The target is an ASCH domain-containing protein from Pseudonocardiaceae. The modelled site lies mostly on its loops, with a few residues from neighboring strands, and the binder is an antibody Fv.

Target sequence: MSPKSVGTIMKHRHERVVILKTGLRVHGADAVTIARLSTTRPADTVPCVEARTWYDGYWVRLDQVSTVKATELISAWTGPGKLPPEPLASAIARLEAQPDATG

Starting design: VH: QVQLVQSGAEVKKPGASVKVSCKASGYPFTQFNINWMRQAPGQGLEWMGWIDTDDGTTKYADKFQGRVTFTLDTSISTAYMELSRLRSDDTAVYYCARIEPFTDALDYWGQGTLVTVSS VL: DVVMTQSPLSLPVTLGQPASISCRSSQSLVDSNGNNYLHWYLQKPGQSPQLLIYKASKRFSGVPDRFSGSGSGTDFTLKISRVEAEDVGVYYCMQSFQMPPTFGQGTKLEIK

The predicted pose of the binder on its target:
């Protein structure tokens, strides 16, 4: 499967994630930085970015970020989703402002 | 208002092809993938596959692999399903529906397109 | 493929009375976070399916509160607290946890 772009919603180990950064390498393989998507609002102390659909809210968990091989990501059976541009830009900006938050 | 409007009913002979359109409105088209289902007369629902409306990649159910093609024209927010080498047991109502990427629910459906295959 | 089994397949109900429809899956539909990827649809006569309940228990926009969903894992229930004439049609459960997505056989609700 070809690498997907920043903002693409995929699955990693049965959990929904969004790609926040591409163009990385892990043990000689293409890698991406992902953050978990939650359907439950995290506690106020958890760094997160809210994204909303037409009838639900979702949170990009900036405390649950990791860098993984691109081949570890799979599409949902329904195809990959896309995070809207505004929450995506916010998530990237906040990730880059975190001290040493890459995993 | 989210709306999916499909092309009209078709009557085809065995061996022919059919192309059904699904025009979306009321939402950002490339943020929601389009799934295709069919329902034979008096029967239940059967999933045929999806198309990623952002990059055009597809997934086809094994049963339809090699006979079905999904395409897009994103400039008019429209998805297409083409089914070739039609047989009488392809007679069905064909539906498009959008999928919500966090819930994986098919939240809005087109009105359906009856395709009748008879000699 | 995950097999979805509905019961009953035919459900005659007196107007104003409750109705209950069961859906069972051959495999668990719950993820590690407790989300159940089981959805309920109503197909009214001559219409396309419409979403009623998503993720087992959440009502879709515009769906009356007389509809409720419950269950987890492999056993799910749709309830209508007071059946109205407009509720006539075929109810389907659908799983979207495993490839390929699959539907139950349908439950035809009729006013008797």
């Amino acid at each position: 499967m070809s690498p997907k772009s920043v903002g693409t919603i995929m699955k990693h180990r049965h959990e929904r994630v969004v790609i926040l950064k591409t163009g990385l390498r892990v043990h000689g393989a293409d890698a991406v930085t992902i953050a978990r998507l939650s359907t439950t609002r995290p506690a106020d102390t958890v760094p997160c970015v809210e994204a909303r659909t037409w009838y639900d809210g979702y949170w990009v968990r900036l405390d649950q970020v990791s860098t993984v091989k691109a081949t570890e990501l799979i599409s949902a059976w329904t195809g990959p989703g896309k995070l809207p541009p505004e929450p995506l830009a916010s998530a990237i900006a906040r990730l880059e402002a975190q001290p040493d938050a890459t995993g | 208002q989210v709306q999916l409007v499909q092309s009209g009913a078709e009557v085809k002979k065995p061996g022919a092809s059919v192309k059904v359109s699904c025009k979306a409105s009321g939402y950002p088209f490339t943020q929601f993938n389009i799934n295709w289902m069919r329902q034979a007369p008096g029967q239940g629902l059967e999933w045929m596959g999806w198309i990623d409306t952002d990059d055009g990649t597809t997934k086809y159910a094994d049963k339809f692999q090699g006979r079905v093609t999904f395409t897009l024209d994103t400039s008019i927010s429209t998805a297409y399903m083409e089914l070739s080498r039609l047989r009488s047991d392809d007679t069905a109502v064909y539906y498009c529906a959008r999928i919500e990427p966090f819930t994986d629910a098919l939240d809005y459906w087109g009105q359906g397109t009856l395709v009748t295959v008879s000699s | 493929d995950v097999v979805m089994t509905q019961s009953p397949l035919s459900l005659p109900v007196t107007l104003g009375q409750p109705a209950s429809i069961s859906c069972r899956s051959s495999q668990s539909l719950v993820d590690s976070n407790g989300n159940n990827y089981l959805h309920w649809y109503l197909q009214k006569p001559g219409q396309s399916p419409q979403l009623l309940i998503y993720k087992a228990s959440k009502r879709f926009s515009g769906v009356p509160d007389r509809f409720s969903g419950s269950g987890s894992g492999t056993d799910f229930t749709l309830k209508i607290s007071r059946v109205e004439a407009e509720d006539v049609g075929v109810y389907y459960c659908m799983q979207s946890f495993q490839m390929p997505p699959t539907f139950g056989q349908g439950t035809k609700l009729e006013i008797k």

All structures and binding outcomes here are computer predictions, and none was measured. Numbering runs sequentially along each chain and follows no antibody scheme. Binder residues are marked VH or VL, and unmarked residues belong to the target.

In the starting model, VH Asn33 and VH Trp50 met the target loop from Trp77 to Pro80, while CDR-H3 and CDR-L3 gathered around Trp77. Aspartates in the binder paired with Lys4, Arg16 and Lys82, and further contacts covered Thr53 to Asp56. Each round made one swap in the best design so far.

## Round 1: VL S96F

Predicted binding was weaker with VL S96F, and the swap was dropped. This CDR-L3 serine had rested against Trp77 and hydrogen-bonded to it through its own backbone. The variant could not be placed reliably on the target, so crowding by the much larger phenylalanine is only a possible explanation.

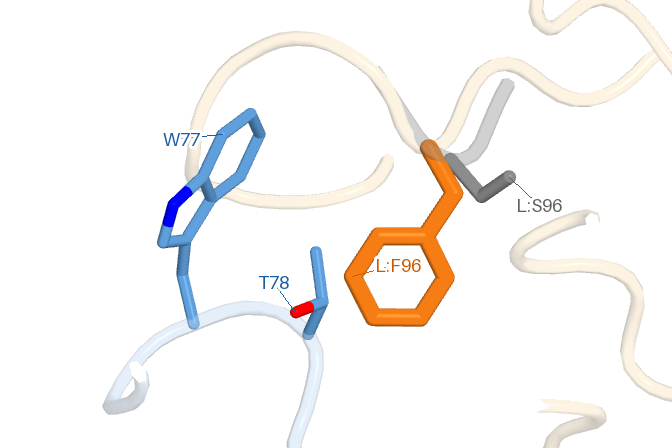
VL S96F beside Trp77 and Thr78, with the old side chain in gray, the new one in orange and target residues in blue. Here and below, any dashes link polar atoms that lie close in one sampled model; the discussion ignores those that don't recur across predictions.

## Round 2: VH P28G

VH P28G, in CDR-H1, was predicted to be neutral and was not kept. Proline had leaned on Trp54, whereas glycine, lacking a side chain, made no lasting contact. The proline's contact apparently contributed little.

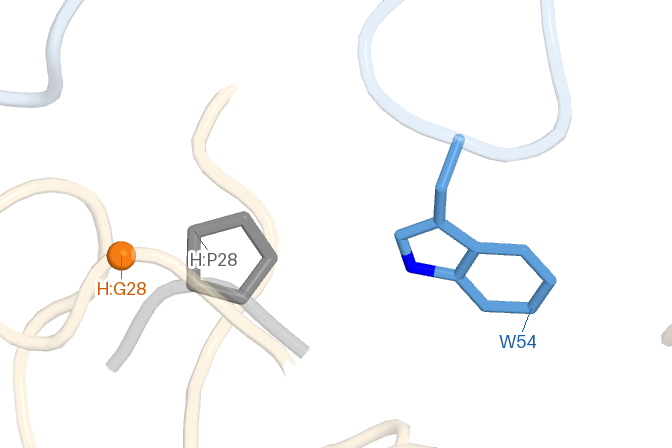
VH P28G near Trp54.

## Round 3: VL F97L

The calculation was indifferent to VL F97L, so phenylalanine stayed in CDR-L3. Its ring had only grazed Lys11 and Trp77. Leucine hydrogen-bonded to Trp77 through its backbone, a bond that requires no particular side chain.

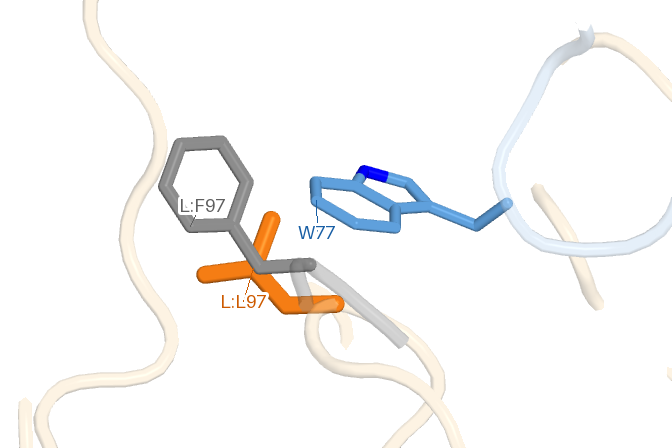
VL F97L near Trp77.

## Round 4: VH I99V

VH I99V gave stronger predicted binding and was carried forward. In CDR-H3, isoleucine had touched both Trp77 and Thr78, while valine, one carbon smaller, touched only Thr78. VH Asn35 gained a hydrogen bond to the Thr78 backbone, and VH Glu100 gained one to Thr53. Meanwhile, VH Trp50 lost its packing against Trp77, and VL Tyr37 its bond to Arg16. The smaller side chain may have let the target loop settle more comfortably against VH.

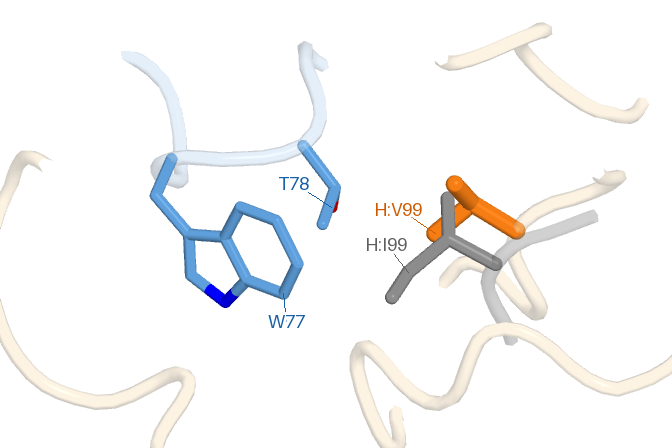
VH I99V with Trp77 and Thr78.

## Round 5: VL S32N

VL S32N left predicted binding about the same and was set aside. The CDR-L1 serine had hydrogen-bonded to Glu15, and asparagine merely brushed Arg13. The serine's bond therefore seemed dispensable.

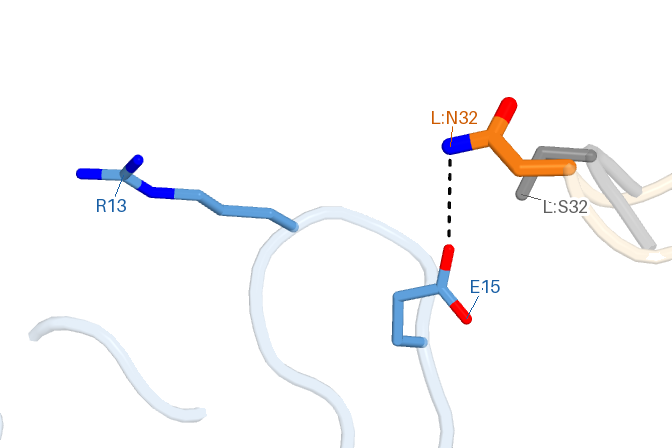
VL S32N with Arg13 and Glu15.

## Round 6: VH P101N

The CDR-H3 swap VH P101N was expected neither to help nor to hurt, and proline remained. Asparagine preserved the contact with Gly81 and reached Lys82, bonding to its backbone. Other contacts also formed, but VH Asp107 lost its hydrogen bond to Tyr55, and the gains and losses may have cancelled.

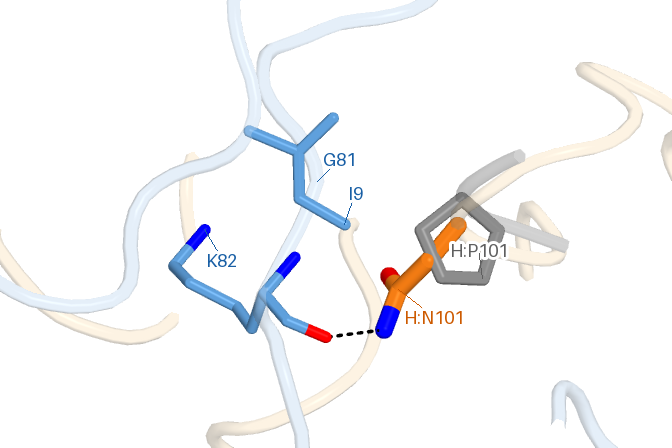
VH P101N with Ile9, Gly81 and Lys82.

## Round 7: VL F60Y

VL F60Y came out neutral in the calculation and was not adopted. Either ring at this CDR-L2 position lay against Tyr55. Tyrosine's added hydroxyl made no hydrogen bond to the target, which may be why it offered no advantage.

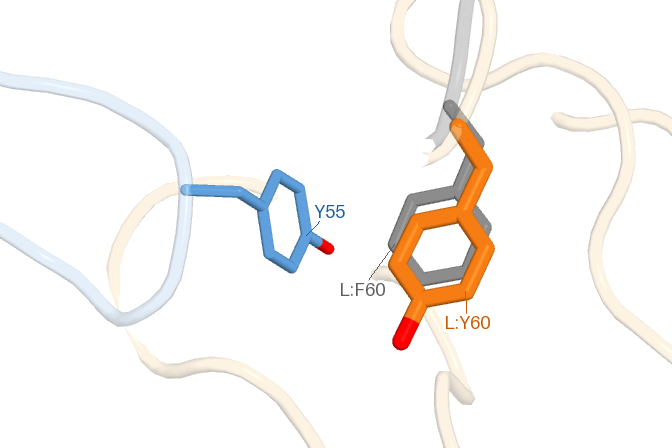
VL F60Y beside Tyr55.

## Round 8: VL P101L

Predicted binding hardly moved with VL P101L, so CDR-L3 kept its proline. In the best design so far, that proline only skimmed Trp77. Leucine packed against Trp77 and Thr78, and VL Lys58 gained a salt bridge to Asp56. The contacts do not explain why these additions brought no benefit.

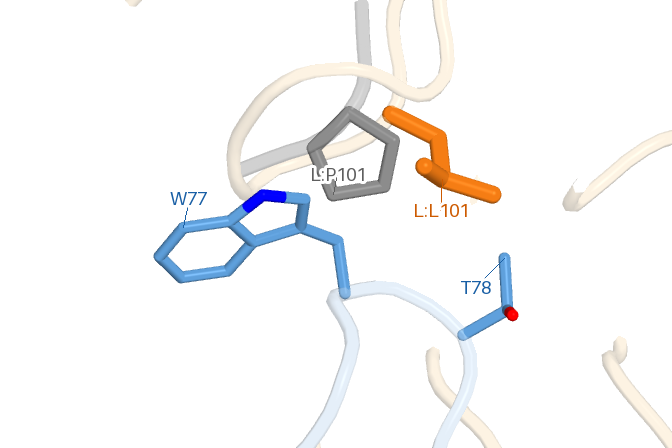
VL P101L with Trp77 and Thr78.

## Round 9: VH P28I

VH P28I was neither favored nor disfavored by the calculation, and it was left out. Like glycine, isoleucine failed to hold the proline's contact with Trp54, and VH Tyr27 also came away from that ring. The similar results with such different side chains suggested a tolerant position.

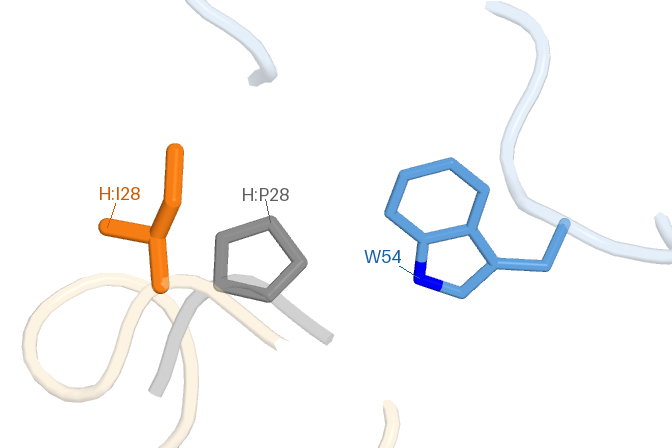
VH P28I near Trp54.

## Round 10: VL M94I

VL M94I was predicted to make no real difference and was not retained. The CDR-L3 methionine had touched Trp77 in the starting design, but by now it had no stable target contact, and isoleucine had none either. Exchanging these hydrophobic residues shifted some CDR-H3 contacts without evident net effect.

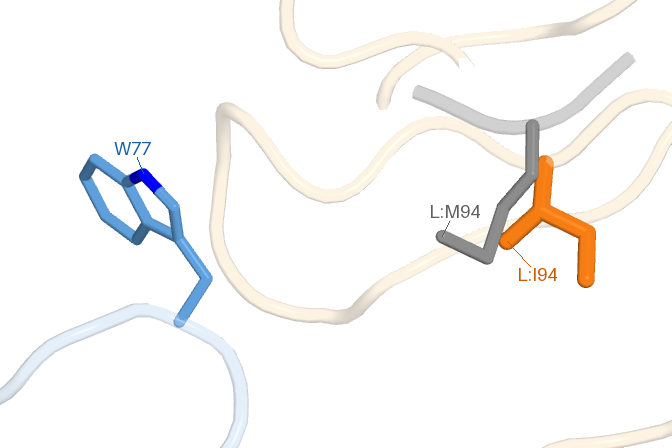
VL M94I near Trp77.

## Round 11: VL M99D

With VL M99D, predicted binding became much stronger, and the swap joined VH I99V in the best design so far. Methionine and aspartate both lay against Trp77 from CDR-L3. VL Tyr37 regained its hydrogen bond to Arg16, while VH Tyr27 lost contact with Trp54 and VH Asp104 lost its bond to Thr78.

These changes do not readily account for so large a gain. A short, charged side chain might suit a partly exposed position better than methionine, but the aspartate formed no salt bridge with the target.

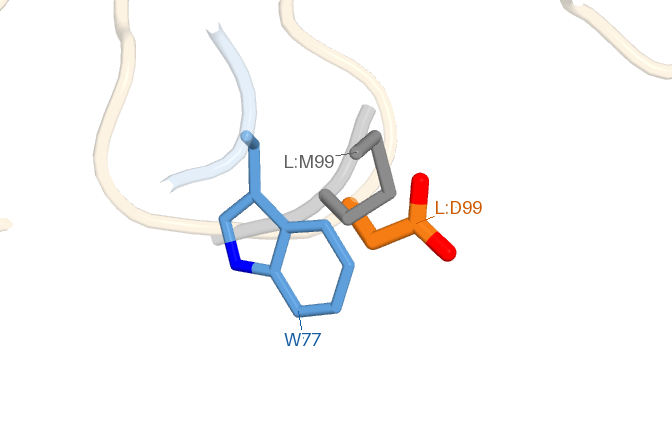
VL M99D beside Trp77.

## Round 12: VH N33L

The calculation strongly disfavored VH N33L, which was discarded. The CDR-H1 asparagine had hydrogen-bonded to the Pro80 backbone. Leucine, similar in size but with a nonpolar side chain, simply rested on Gly79, and hydrogen bonds to Lys4, Arg16 and Trp77 disappeared elsewhere. This stretch of target backbone probably needs a polar partner.

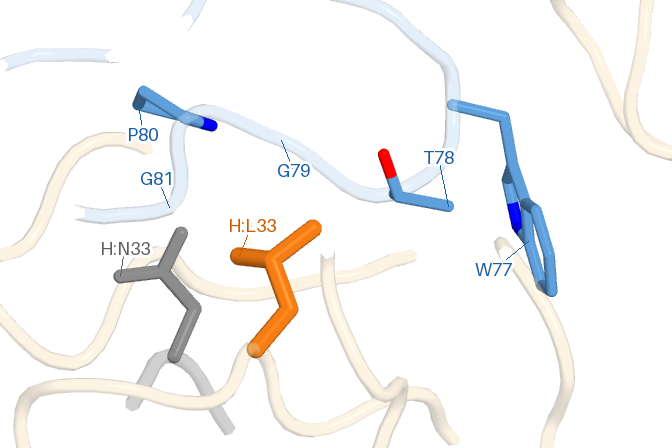
VH N33L with the target loop from Trp77 to Gly81.

## Round 13: VH W50V

VH W50V was predicted to be highly deleterious, and tryptophan stayed. Its broad ring in CDR-H2 had covered Thr78, Gly79 and Pro80, of which valine reached only Thr78. The salt bridge from VH Asp52 to Lys82 and the backbone bond from VL Phe97 to Trp77 also went. Glycine leaves the backbone open to a flat ring, and a small branched side chain probably could not cover that surface.

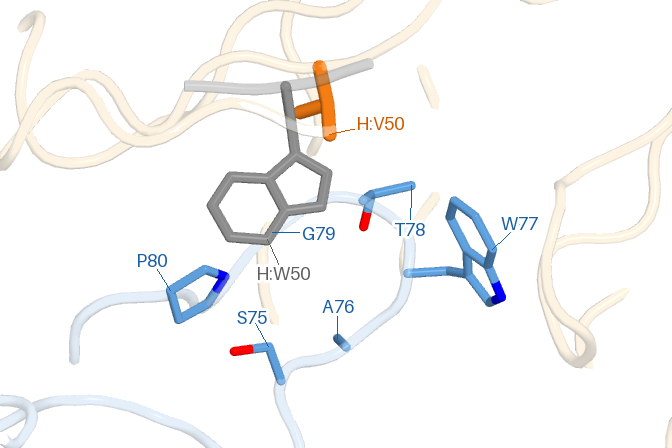
VH W50V with the target stretch from Ser75 to Pro80.

## Round 14: VH D52M

VH D52M was expected to hurt binding and was rejected. This CDR-H2 aspartate had formed salt bridges with Lys4 and Lys82. Methionine instead touched Ser2, Pro3 and Pro80. Even with new hydrogen bonds elsewhere, nonpolar packing apparently could not replace a negative charge near those lysines.

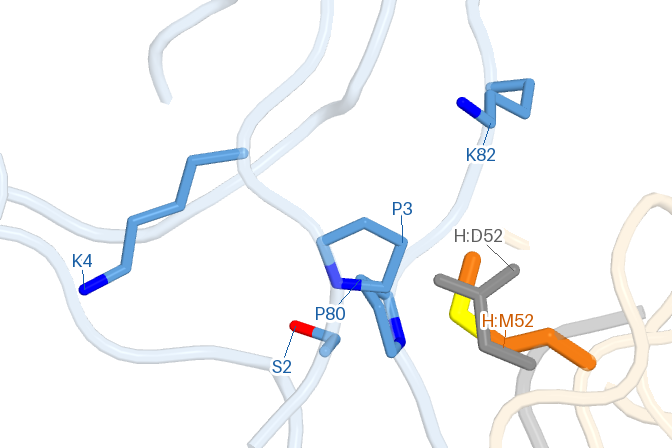
VH D52M with Ser2, Pro3, Lys4, Pro80 and Lys82.

## Round 15: VH W50N

Predicted binding was much weaker with VH W50N, so it too was dropped. Asparagine touched Thr78 and bonded to its backbone, but gave up the tryptophan's contacts with Gly79 and Pro80. VH Asn35 also lost its hold on Thr78. A polar and a nonpolar replacement had now both fared badly, pointing to the size and shape of the ring as the likely requirement.

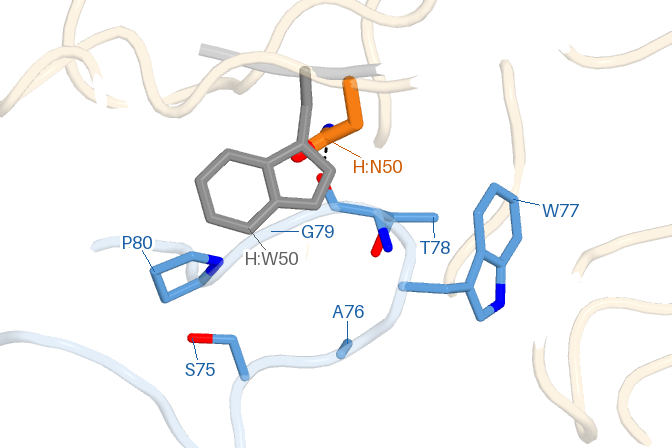
VH W50N with the target stretch from Ser75 to Pro80.

## Round 16: VL S32D

VL S32D was predicted to be neutral, and serine was retained. Aspartate gave up the hydrogen bond to Glu15 and made only a glancing contact with His14. As with asparagine, losing that bond carried no clear cost.

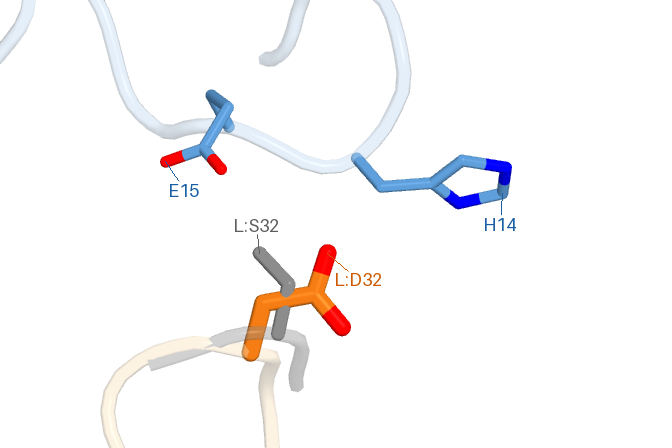
VL S32D with His14 and Glu15.

## Round 17: VH N33S

VH N33S was strongly favored by the calculation and was kept. Serine preserved the asparagine's hydrogen bond to the Pro80 backbone, added a backbone-to-backbone bond there, and nestled against Gly79 and Pro80. Nearby, VH Gln31 gained packing and a backbone bond with Lys82, although VH Asp52 lost its salt bridge to Lys82 and VL Tyr37 its bond to Arg16. Taken with the leucine result, this suggested that a small polar residue lets CDR-H1 approach closely while still satisfying the target backbone.

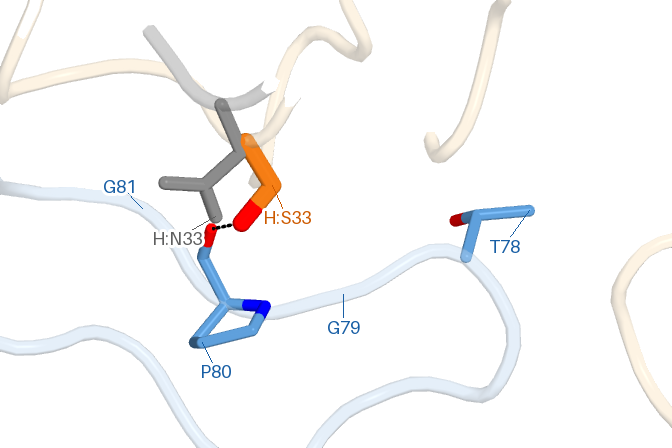
VH N33S with Thr78, Gly79, Pro80 and Gly81.

## Round 18: VH E100L

VH E100L had little effect on predicted binding and was not taken up. The CDR-H3 glutamate had lain against Thr53 and Tyr55, while leucine met Trp54 instead. With no salt bridge from the glutamate at stake, one patch of packing may have substituted for another.

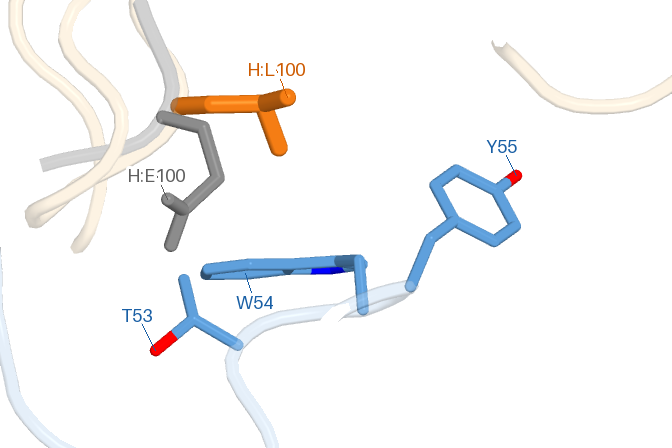
VH E100L with Thr53, Trp54 and Tyr55.

## What the predictions favored

The best design overall combined VH I99V, VL M99D and VH N33S. Its predicted binding was much stronger than that of the starting design, and its interface was modelled with confidence.

Final design: VH: QVQLVQSGAEVKKPGASVKVSCKASGYPFTQFSINWMRQAPGQGLEWMGWIDTDDGTTKYADKFQGRVTFTLDTSISTAYMELSRLRSDDTAVYYCARVEPFTDALDYWGQGTLVTVSS VL: DVVMTQSPLSLPVTLGQPASISCRSSQSLVDSNGNNYLHWYLQKPGQSPQLLIYKASKRFSGVPDRFSGSGSGTDFTLKISRVEAEDVGVYYCMQSFQDPPTFGQGTKLEIK

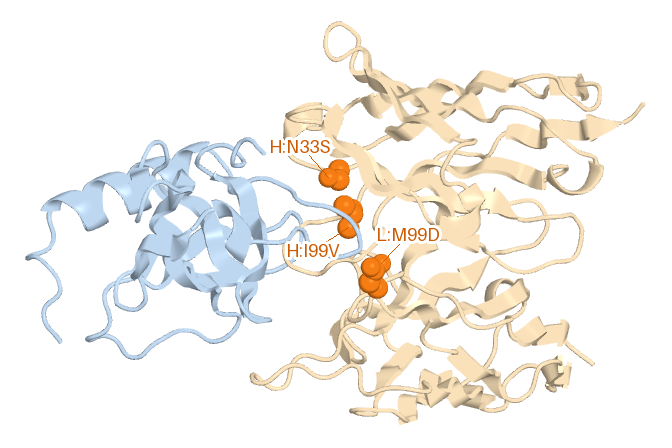
The whole final complex, with the target in pale blue, the binder in pale orange and the side chains that differ from the start as orange spheres.

The predictions chiefly favored a close fit to the target loop from Trp77 to Pro80. That meant a broad aromatic ring at VH 50, a small hydrogen-bonding side chain at VH 33, and the compact valine over isoleucine at VH 99. Aspartate was preferred to methionine both at VL 99, beside Trp77, and at VH 52, within the acidic CDR-H2 patch facing Lys4 and Lys82. The final model also paired VH Asp104 with Arg16 and set VH Phe102 against Leu37 and Tyr58, though neither position was varied.

Swaps facing Glu15 or the stretch from Thr53 to Tyr55 made little difference, and extra contacts alone did not ensure a gain. The predictions argued against smaller replacements for the ring at VH 50, a nonpolar side chain at VH 33, removal of the charge at VH 52 and, with less structural support, a bulky residue at VL 96.